# Substitutions in an antibody Fv directed at a bacterial metallothionein

The target is a bacterial metallothionein, a small, cysteine-rich metal-binding protein. The site lies mostly on loops and strands, and includes two adjacent phenylalanines, a stretch of accessible backbone and a cysteine-containing patch.

Target sequence: MSMTTAILESTLTCPQCGHARQETMPTDACQFFYECERCKTVLSPKAGDCCVFCSYGTVKCPPMQAQRGCCG

Starting Fv: VH: QVQLQQSGPRLVRPSQTLSLTCAISGDSISSSDILWSWIRQSPSRGLEWLGRTMASGFRYDDYAVSVKSRITVNPDTSRNQFTLQLNSVTPEDTALYYCARLYYGEEVVTLYFDYWGQGTLVTVSS VL: QSALTQPASVSGSPGQSITISCTGTSSDTVLVYAVSWYQQHPDKAPKVLLYEVTKRASGVSSRFSGSKSGNTASLTISGLQAEDQADYHCSSLGKNQFWVFGGGTKLTVL

Predicted complex (target, then binder):
Amino acid sequence: MSMTTAILESTLTCPQCGHARQETMPTDACQFFYECERCKTVLSPKAGDCCVFCSYGTVKCPPMQAQRGCCG
Amino acid sequence: QVQLQQSGPRLVRPSQTLSLTCAISGDSISSSDILWSWIRQSPSRGLEWLGRTMASGFRYDDYAVSVKSRITVNPDTSRNQFTLQLNSVTPEDTALYYCARLYYGEEVVTLYFDYWGQGTLVTVSS
Amino acid sequence: QSALTQPASVSGSPGQSITISCTGTSSDTVLVYAVSWYQQHPDKAPKVLLYEVTKRASGVSSRFSGSKSGNTASLTISGLQAEDQADYHCSSLGKNQFWVFGGGTKLTVL
């Protein structure tokens, strides 16, 4: 049983246009697709990452922080 | 050339499990940037996305809310195929079932289903 | 009810242009910039025509074009031909990450 408190806020930076937005990450789901609010580009994770926050955010998604692996 | 070949029974009784298989040729189930999906079609509801799986890197499965409690999509890397299992079926699950490949691309996505299986008409009745 | 609304049917004569609309019920629930379009002939699987609203899939004729305005994506078929008679489906990704399909449009070429 994990006792680690997850960091829930992450600043996601769009790789297409550079727009950055602070997001509150879901704790029990993967954000696999994400629409940039500025350029409307839909993002997906980089190879090897399971969520957009791991790829483009300032912190890993909560499941990865807890070492539970990517969202099931 | 990528081809998706479906197999499975065409008649299933209510309360039983519907099981369908999608065999892949010309590509690998473990290819990166691909989500393997099941979609069904009925006259009353049109096309309905059911769920997806990924067998490359991290396993990533997600399912439509309407079926989430009853559905499993499993990759089988040894046979280069993936399956649909839908438990506790009712006549409302009667539909033409398709498997499909979704290429999503790294970083900037190109979201569309580029290859589809031939379709399997499954009737749920007693 | 689908989050993407299409007219049930449209018709046109050979050589004409027609437009099929695909309207989101809310921009917060469906990604209009990610709309894709599929052509489906009877007894065949759908085949992708357009993605990201305007981009043509490989091998798709330039007679098929796409556009958007507000919360509506549109498929335009110019120079209608008999083989264009088919069902047309729009699709996009919901913000909940589920795929959504429109109800479909039956195109009749008269």
């Amino acid at each position: 049983m994990s006792m680690t408190t997850a960091i829930l806020e992450s600043t996601l930076t769009c790789p297409q246009c550079g727009h950055a937005r602070q997001e509150t990450m879901p704790t029990d789901a993967c954000q696999f697709f994400y629409e940039c609010e500025r350029c409307k580009t839909v993002l997906s994770p980089k190879a090897g990452d399971c969520c957009v926050f791991c790829s483009y955010g300032t912190v890993k998604c909560p499941p990865m922080q807890a070492q539970r692996g990517c969202c099931g | 050339q990528v081809q998706l070949q479906q197999s499975g029974p065409r008649l299933v009784r209510p309360s039983q499990t519907l099981s369908l298989t999608c065999a892949i040729s010309g590509d690998s189930i473990s290819s990166s940037d691909i989500l393997w999906s099941w979609i069904r079609q009925s006259p009353s509801r049109g096309l309905e996305w059911l769920g997806r799986t990924m067998a490359s890197g991290f396993r990533y499965d997600d399912y439509a809310v309407s079926v989430k409690s009853r559905i499993t999509v499993n990759p089988d890397t040894s046979r280069n195929q993936f399956t649909l299992q839908l438990n506790s079926v009712t006549p409302e699950d009667t539909a033409l079932y398709y498997c499909a490949r979704l290429y999503y691309g790294e970083e900037v996505v190109t979201l569309y289903f580029d290859y589809w299986g031939q379709g399997t008409l499954v009737t749920v009745s007693s | 009810q689908s989050a993407l609304t299409q007219p049930a049917s449209v018709s046109g004569s050979p050589g004409q242009s027609i437009t099929i609309s695909c309207t989101g019920t809310s921009s917060d629930t469906v990604l209009v910039y990610a709309v894709s379009w599929y052509q489906q002939h009877p007894d065949k699987a759908p085949k992708v025509l357009l993605y990201e609203v305007t981009k043509r899939a490989s091998g798709v004729s330039s007679r098929f074009s796409g556009s958007k305005s507000g919360n509506t994506a549109s498929l335009t078929i110019s120079g209608l031909q008999a083989e264009d008679q088919a069902d047309y489906h729009c699709s996009s990704l919901g913000k909940n990450q589920f795929w959504v399909f429109g109800g479909g449009t039956k195109l009749t070429v008269l």

Structures and binding outcomes alike come from computed models of the complex, not from measurement. Residues are numbered sequentially along each chain, without an antibody numbering scheme. Each candidate is made from, and compared with, the best design so far, called the reference.

## 1. Heavy R59E/D61G, light L93V

Heavy Arg59 and Asp61 in CDR-H2 graze target Cys71 and Gly72, respectively, while light Leu93 in CDR-L3 rests against target Phe33. Relative to the reference, the substitutions greatly weaken the predicted association. No reliable pose emerges, so the effect of shortening light Leu93 cannot be separated from that of the charge changes.

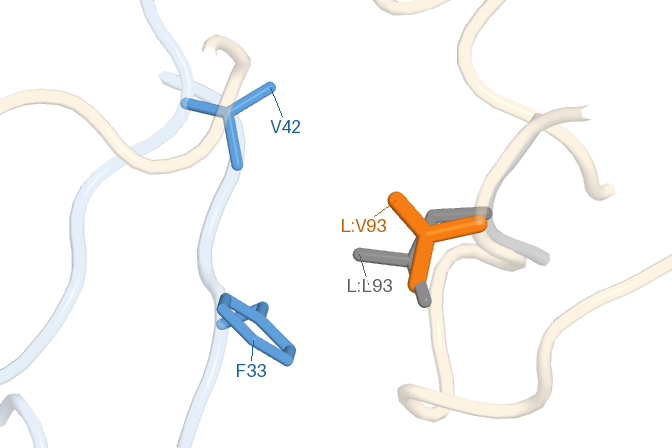
Light L93V is overlaid on the reference pose near target Phe33 and Val42, with the old side chain gray, the new one orange and target residues blue. Throughout, dashed lines are the polar contacts of just the one model drawn; the text counts only contacts that most of the models share.

## 2. Heavy V108I, light L31A/Y33N

Heavy Val108 in CDR-H3 contacts target Thr41, and in CDR-L1, light Leu31 and Tyr33 contact target Glu35 and Lys40, respectively. The predicted affinity holds steady, and the reference is kept. Heavy Ile108 still meets target Thr41, light Ala31 gives up most of its packing, and light Asn33 adds a hydrogen bond to the target Lys40 backbone. The loss and gain may offset each other.

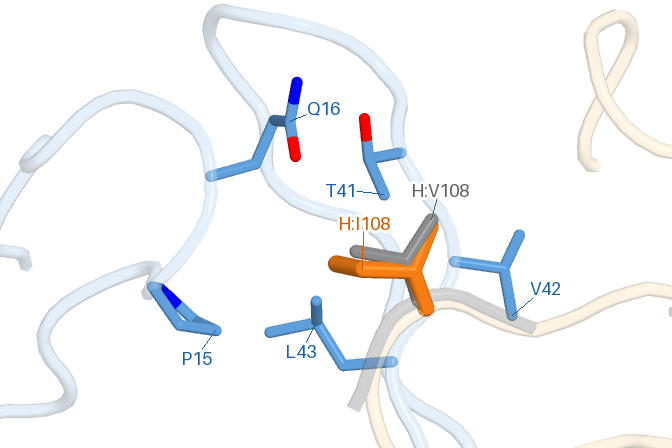
Heavy V108I is shown near target Gln16, Thr41 and Leu43.

## 3. Heavy L35I/Y104M, light Q97S

Heavy Leu35 in CDR-H1 touches target Phe33, and heavy Tyr104 in CDR-H3 spans target Phe32, Phe33 and Ser44. Light Gln97 in CDR-L3 hydrogen-bonds to the backbone of target Cys30, Phe32 and Phe33. Modelled binding is severely impaired, and the Fv cannot be placed with confidence. Serine is probably too short to reproduce the glutamine's bonds, although either heavy substitution could contribute.

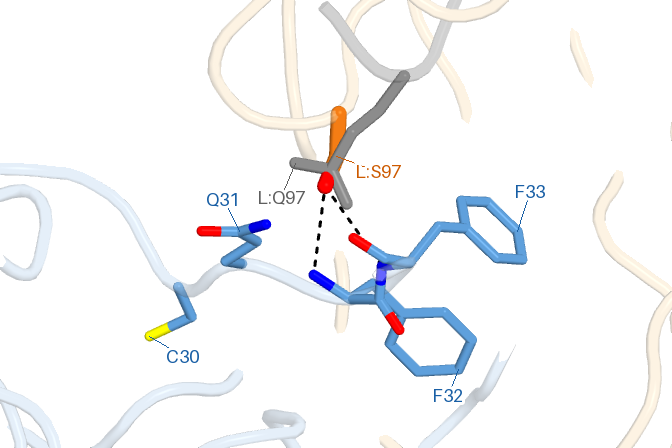
Light Q97S is shown with target Cys30, Gln31, Phe32 and Phe33.

## 4. Heavy Y60M/Y104I, light Q97V

Heavy Tyr60 in CDR-H2 lies against target Phe32, while heavy Tyr104 covers both phenylalanines and light Gln97 bonds to their backbone. The substitutions sharply weaken the computed association. There is no trustworthy pose to inspect, but the valine side chain cannot form hydrogen bonds, so loss of the glutamine amide is again a plausible cause.

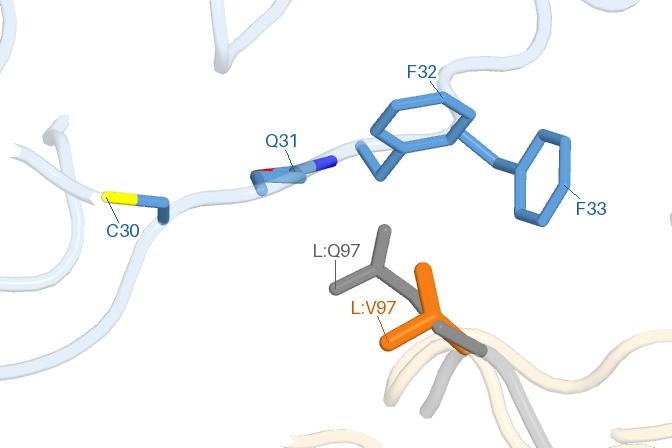
Light Q97V is shown beside target Cys30 through Phe33.

## 5. Heavy E106D, light L31P/Q97M

Heavy Glu106 in CDR-H3 hydrogen-bonds to the target Ala47 backbone, light Leu31 touches target Glu35, and light Gln97 holds the phenylalanine loop. The predicted affinity declines. Heavy Asp106 loses its bond, light Pro31 makes only marginal contact, and light Met97 lies against target Phe33 and Tyr34 without the amide's bonds. Gains elsewhere, including heavy Tyr60 against target Cys71, apparently do not compensate.

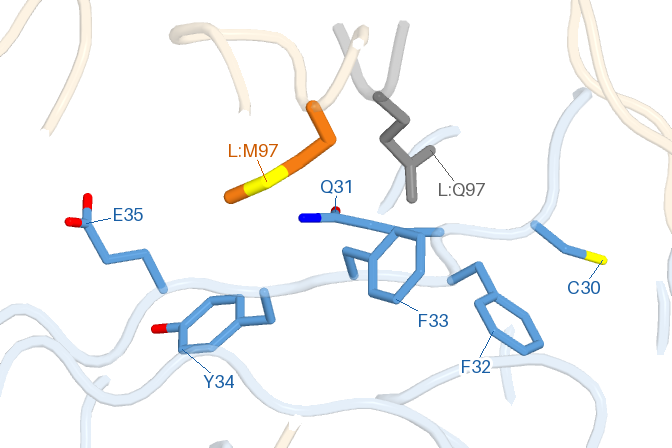
Light Q97M is shown with target Cys30 through Glu35.

## 6. Heavy L35M/M54K, light F98E

Heavy Leu35 touches target Phe33, heavy Met54 in CDR-H2 touches target Phe32, and light Phe98 in CDR-L3 has no persistent target contact. Modelled binding is improved, and this candidate becomes the reference.

Heavy Met35 now reaches both phenylalanines, and heavy Lys54 still meets target Phe32, presumably through its aliphatic stem. Light Glu98 stays off the interface. A flexible methionine may fit the two rings better than branched leucine does, but the three substitutions are not separated here.

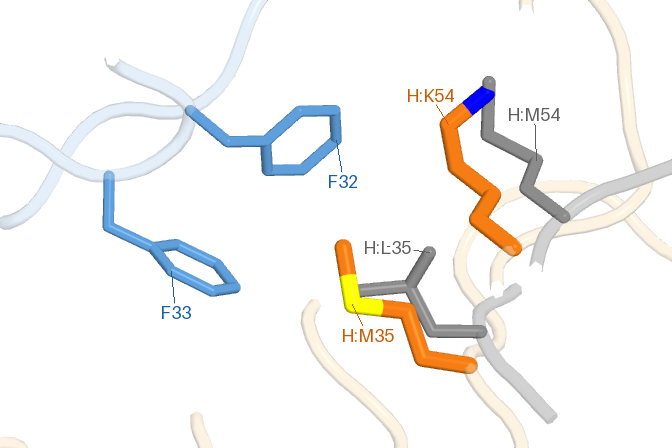
Heavy L35M/M54K is shown with target Phe32 and Phe33.

## 7. Heavy F58Y/Y104D, light Y33N

Heavy Phe58 in CDR-H2 covers a patch formed by target Gly48, Asp49, Cys50 and Cys70. Heavy Tyr104 sits on the phenylalanine pair, and light Tyr33 on target Lys40. The substitutions weaken the predicted association. Heavy Tyr58 and light Asn33 keep their partners, whereas heavy Asp104 only brushes the rings. A short, charged side chain probably suits that hydrophobic surface poorly.

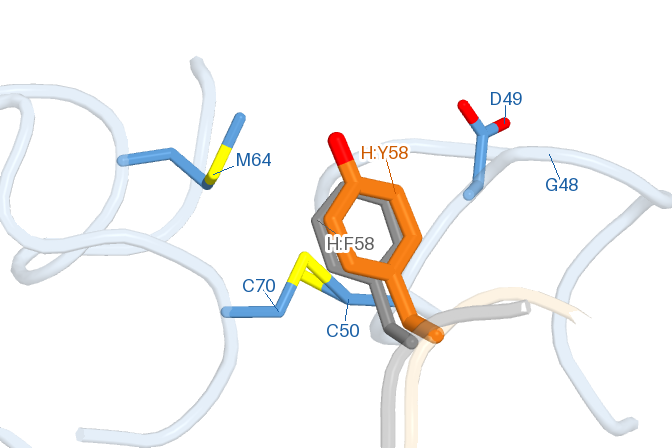
Heavy F58Y is shown with target Gly48, Asp49, Cys50 and Cys70.

## 8. Heavy F58Y/Y104M, light Y33D

The same three residues change, facing the cysteine patch, the phenylalanine pair and target Lys40. The computed affinity is essentially level, and the reference stands. Heavy Met104 contacts both rings, while light Asp33 stays on target Lys40 despite nearing the like charge of target Glu35. Comparison with candidate 7 suggests that hydrophobic coverage matters at heavy position 104, although the light substitution also differs.

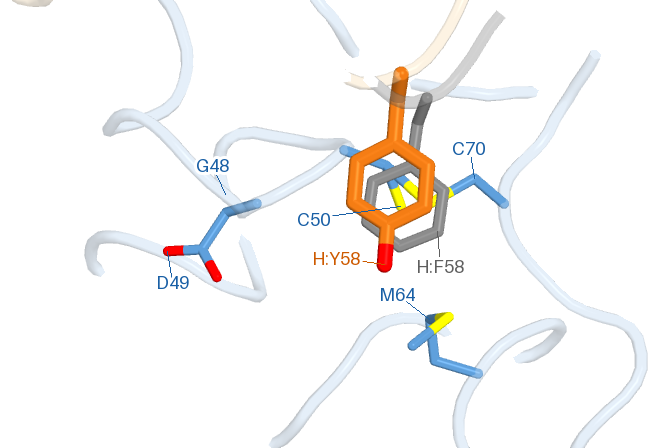
Heavy F58Y is shown near target Asp49, Cys50, Met64 and Cys70.

## 9. Heavy M35L/A55V/V108I

Heavy Met35 touches both phenylalanines, heavy Ala55 has no stable target contact, and heavy Val108 meets target Thr41. Predicted binding is about unchanged, and nothing is carried forward. Heavy Leu35 loses target Phe32, heavy Ile108 keeps target Thr41, and heavy Leu111 gains target Val42. This tolerance of the reversion cautions against crediting methionine alone for candidate 6.

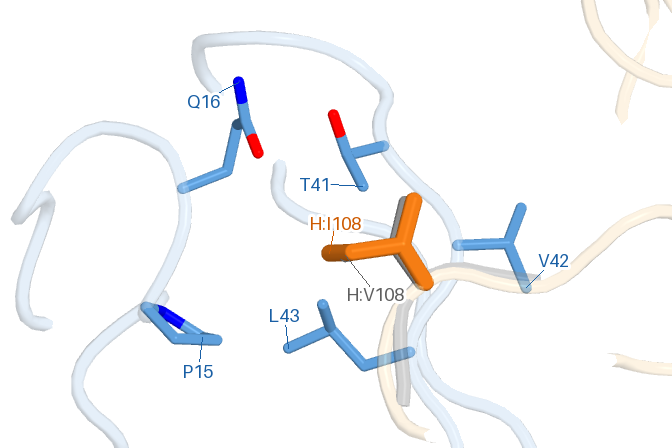
Heavy V108I is shown with target Pro15, Gln16 and Thr41 through Leu43.

## 10. Heavy Y60E/E106T, light Y33W

In the reference, heavy Tyr60 contacts target Cys30 and Phe32, heavy Glu106 only skims target Ser44, and light Tyr33 meets target Lys40. The substitutions weaken the modelled association. Heavy Glu60 retains only target Phe32, heavy Thr106 has no lasting contact, and light Trp33 keeps its partner. Exchanging a ring for a carboxylate beside a phenylalanine is a likely cost.

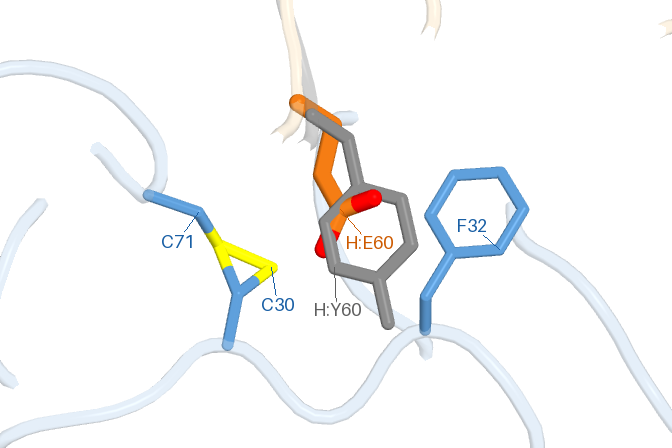
Heavy Y60E is shown with target Cys30, Phe32 and Cys71.

## 11. Heavy F58W/Y104N, light L93I

Heavy Phe58 occupies the cysteine patch, heavy Tyr104 spans target Phe32, Phe33 and Ser44, and light Leu93 touches target Phe33. The predicted affinity falls steeply. Heavy Trp58 nevertheless bonds to the target Gly48 backbone and reaches target Met64 and Gly69, and light Ile93 keeps its contact. Heavy Asn104 retains only target Phe33, which may be costly, but the contacts do not fully explain so large a drop.

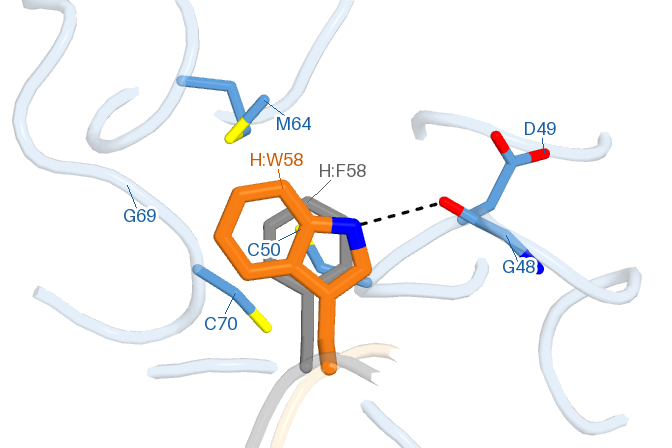
Heavy F58W is shown with target Gly48, Cys50, Met64, Gly69 and Cys70.

## 12. Heavy F58M, light Y33A/L93I

Heavy Phe58 lies on the cysteine patch, light Tyr33 on target Lys40, and light Leu93 on target Phe33. Computed binding is impaired. Heavy Met58 trades target Gly48 and Asp49 for Met64, and light Ala33 no longer reaches the target. Either loss could be responsible, as could the altered branching of light Ile93, which still touches target Phe33.

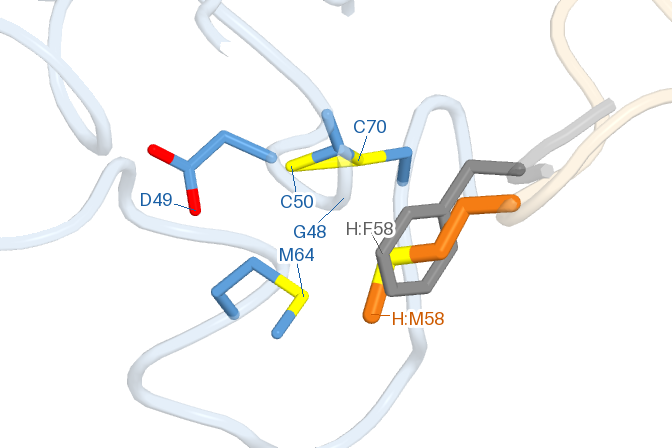
Heavy F58M is shown with target Gly48 through Cys50, Met64 and Cys70.

## 13. Heavy E106Q/E107I/V109L

Heavy Glu106 grazes target Ser44, while heavy Glu107 and Val109 pair backbone to backbone with target Ser44 and Val42, respectively. Heavy Glu107 also contacts target Lys46, and heavy Val109 nestles among target Phe33 and Val42 through Ser44. The substitutions greatly weaken the predicted association, leaving no dependable pose. Extra bulk at heavy position 109 may disturb the pairing, and removing an acid near the lysine may add to the cost.

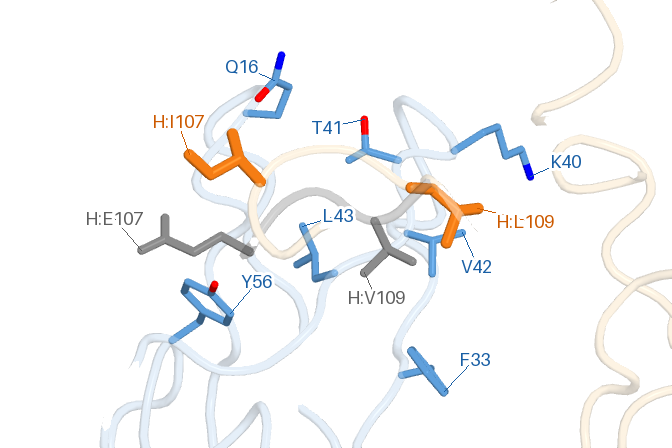
Heavy E107I/V109L is overlaid on the reference pose near target Phe33, Val42, Leu43 and Tyr56.

## 14. Heavy E106G, light L31A/W99Q

Heavy Glu106 makes slight contact with target Ser44, light Leu31 rests on target Glu35, and light Trp99 in CDR-L3 has no consistent target contact. The predicted affinity improves, and this candidate becomes the reference.

Heavy Gly106 hydrogen-bonds through its backbone to target Ser44, perhaps because glycine frees the loop to turn more closely. Heavy Arg52 gains contact with target Phe33, while heavy Val108 leaves target Thr41. Light Ala31 hardly touches the target and light Gln99 remains off it, but indirect contributions from either are possible.

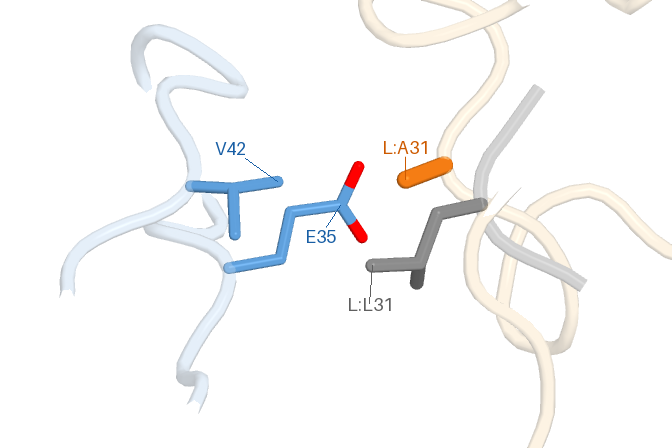
Light L31A is shown with target Glu35 and Val42.

## 15. Heavy G106L/L111F, light Y33F

Heavy Gly106 bonds to target Ser44, heavy Leu111 in CDR-H3 touches target Phe33, and light Tyr33 meets target Lys40. Modelled binding is strongly impaired. Heavy Leu106 loses the bond, although heavy Glu107 gains one to the same serine, and both new phenylalanines keep the existing partners. The result fits a preference for glycine in this loop, though crowding by heavy Phe111 is also possible.

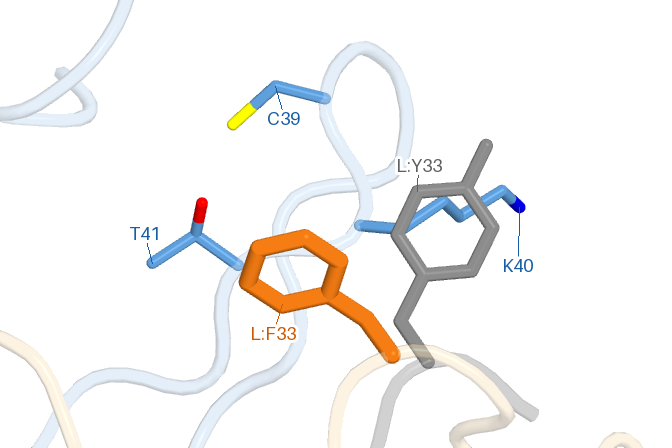
Light Y33F is shown with target Cys39, Lys40 and Thr41.

## 16. Heavy F58R/Y104V, light A31W

Heavy Phe58 covers the cysteine patch, heavy Tyr104 covers the phenylalanine pair, and light Ala31 brushes target Glu35 and Val42. The substitutions weaken the computed association. Heavy Arg58 bonds to the target Gly48 backbone but loses target Asp49 and Cys70, and heavy Val104 reaches only target Phe33. Broader packing by light Trp31, across target Phe33, Tyr34, Glu35 and Val42, seems insufficient to replace the lost rings.

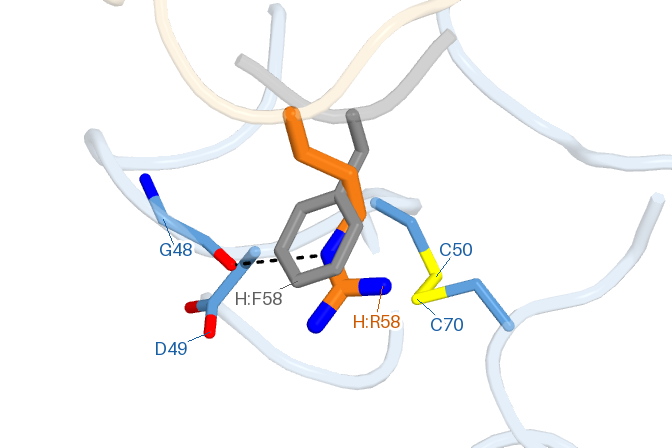
Heavy F58R is shown with target Gly48, Asp49, Cys50 and Cys70.

## 17. Heavy Y60M, light A31M/Y33E

Heavy Tyr60 contacts target Cys30 and Phe32, light Ala31 skims target Glu35 and Val42, and light Tyr33 meets target Lys40. The predicted affinity holds steady, and the reference is retained. Heavy Met60 keeps its partners and adds target Cys71, light Met31 packs more fully, and light Glu33 stays on the lysine. Light Lys95 forms a salt bridge with target Glu35, but heavy Arg52 loses target Phe33, possibly cancelling the gains.

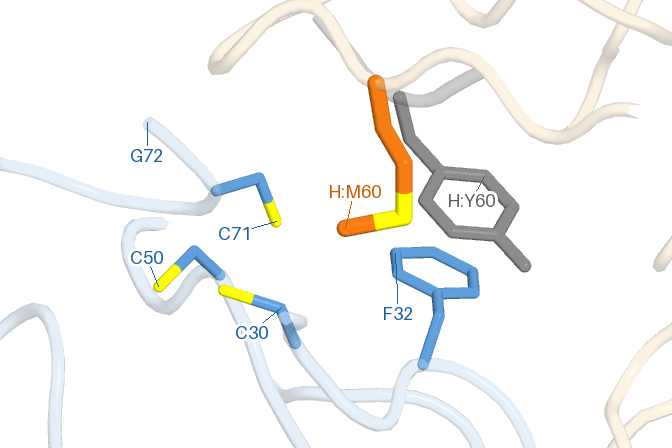
Heavy Y60M is shown with target Cys30, Phe32, Cys50 and Cys71.

## The resulting design

The overall best is candidate 14, which carries heavy L35M/M54K/E106G and light L31A/F98E/W99Q. It is predicted to bind far better than the starting Fv, with moderate confidence in the modelled interface.

Final Fv: VH: QVQLQQSGPRLVRPSQTLSLTCAISGDSISSSDIMWSWIRQSPSRGLEWLGRTKASGFRYDDYAVSVKSRITVNPDTSRNQFTLQLNSVTPEDTALYYCARLYYGGEVVTLYFDYWGQGTLVTVSS VL: QSALTQPASVSGSPGQSITISCTGTSSDTVAVYAVSWYQQHPDKAPKVLLYEVTKRASGVSSRFSGSKSGNTASLTISGLQAEDQADYHCSSLGKNQEQVFGGGTKLTVL

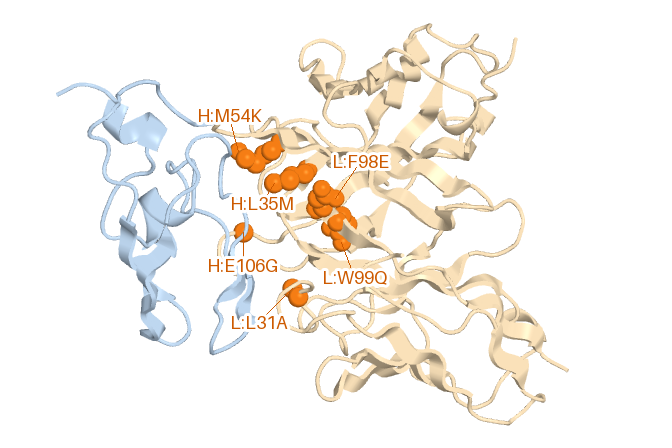
The whole final complex is shown with the target pale blue, the Fv pale orange and the side chains that differ from the start as orange spheres.

## What the target favors

The predictions favor hydrophobic enclosure of target Phe32 and Phe33, supplied by heavy Met35, Tyr60, Tyr104, Val109 and Leu111 and light Leu93, with heavy Arg52 and Lys54 alongside. Heavy positions 60 and 104 suit tyrosine and can accept methionine when light Gln97 is present. On the cysteine patch, heavy position 58 suits phenylalanine or tyrosine.

They also favor hydrogen bonds from light Gln97 to the backbone of the phenylalanine loop, and from the backbone of heavy Gly106, Glu107 and Val109 to target Val42 and Ser44. Light positions 31 and 33 are more permissive, and heavy position 108 accepts valine or isoleucine.

Because substitutions come in groups, each preference remains an inference. On that basis, the predictions argue against replacing light Gln97, placing short or acidic side chains at heavy positions 60 and 104, or adding bulk at heavy positions 106, 109 and 111. Added contacts at the rim are not expected to make up for losses around the two target phenylalanines.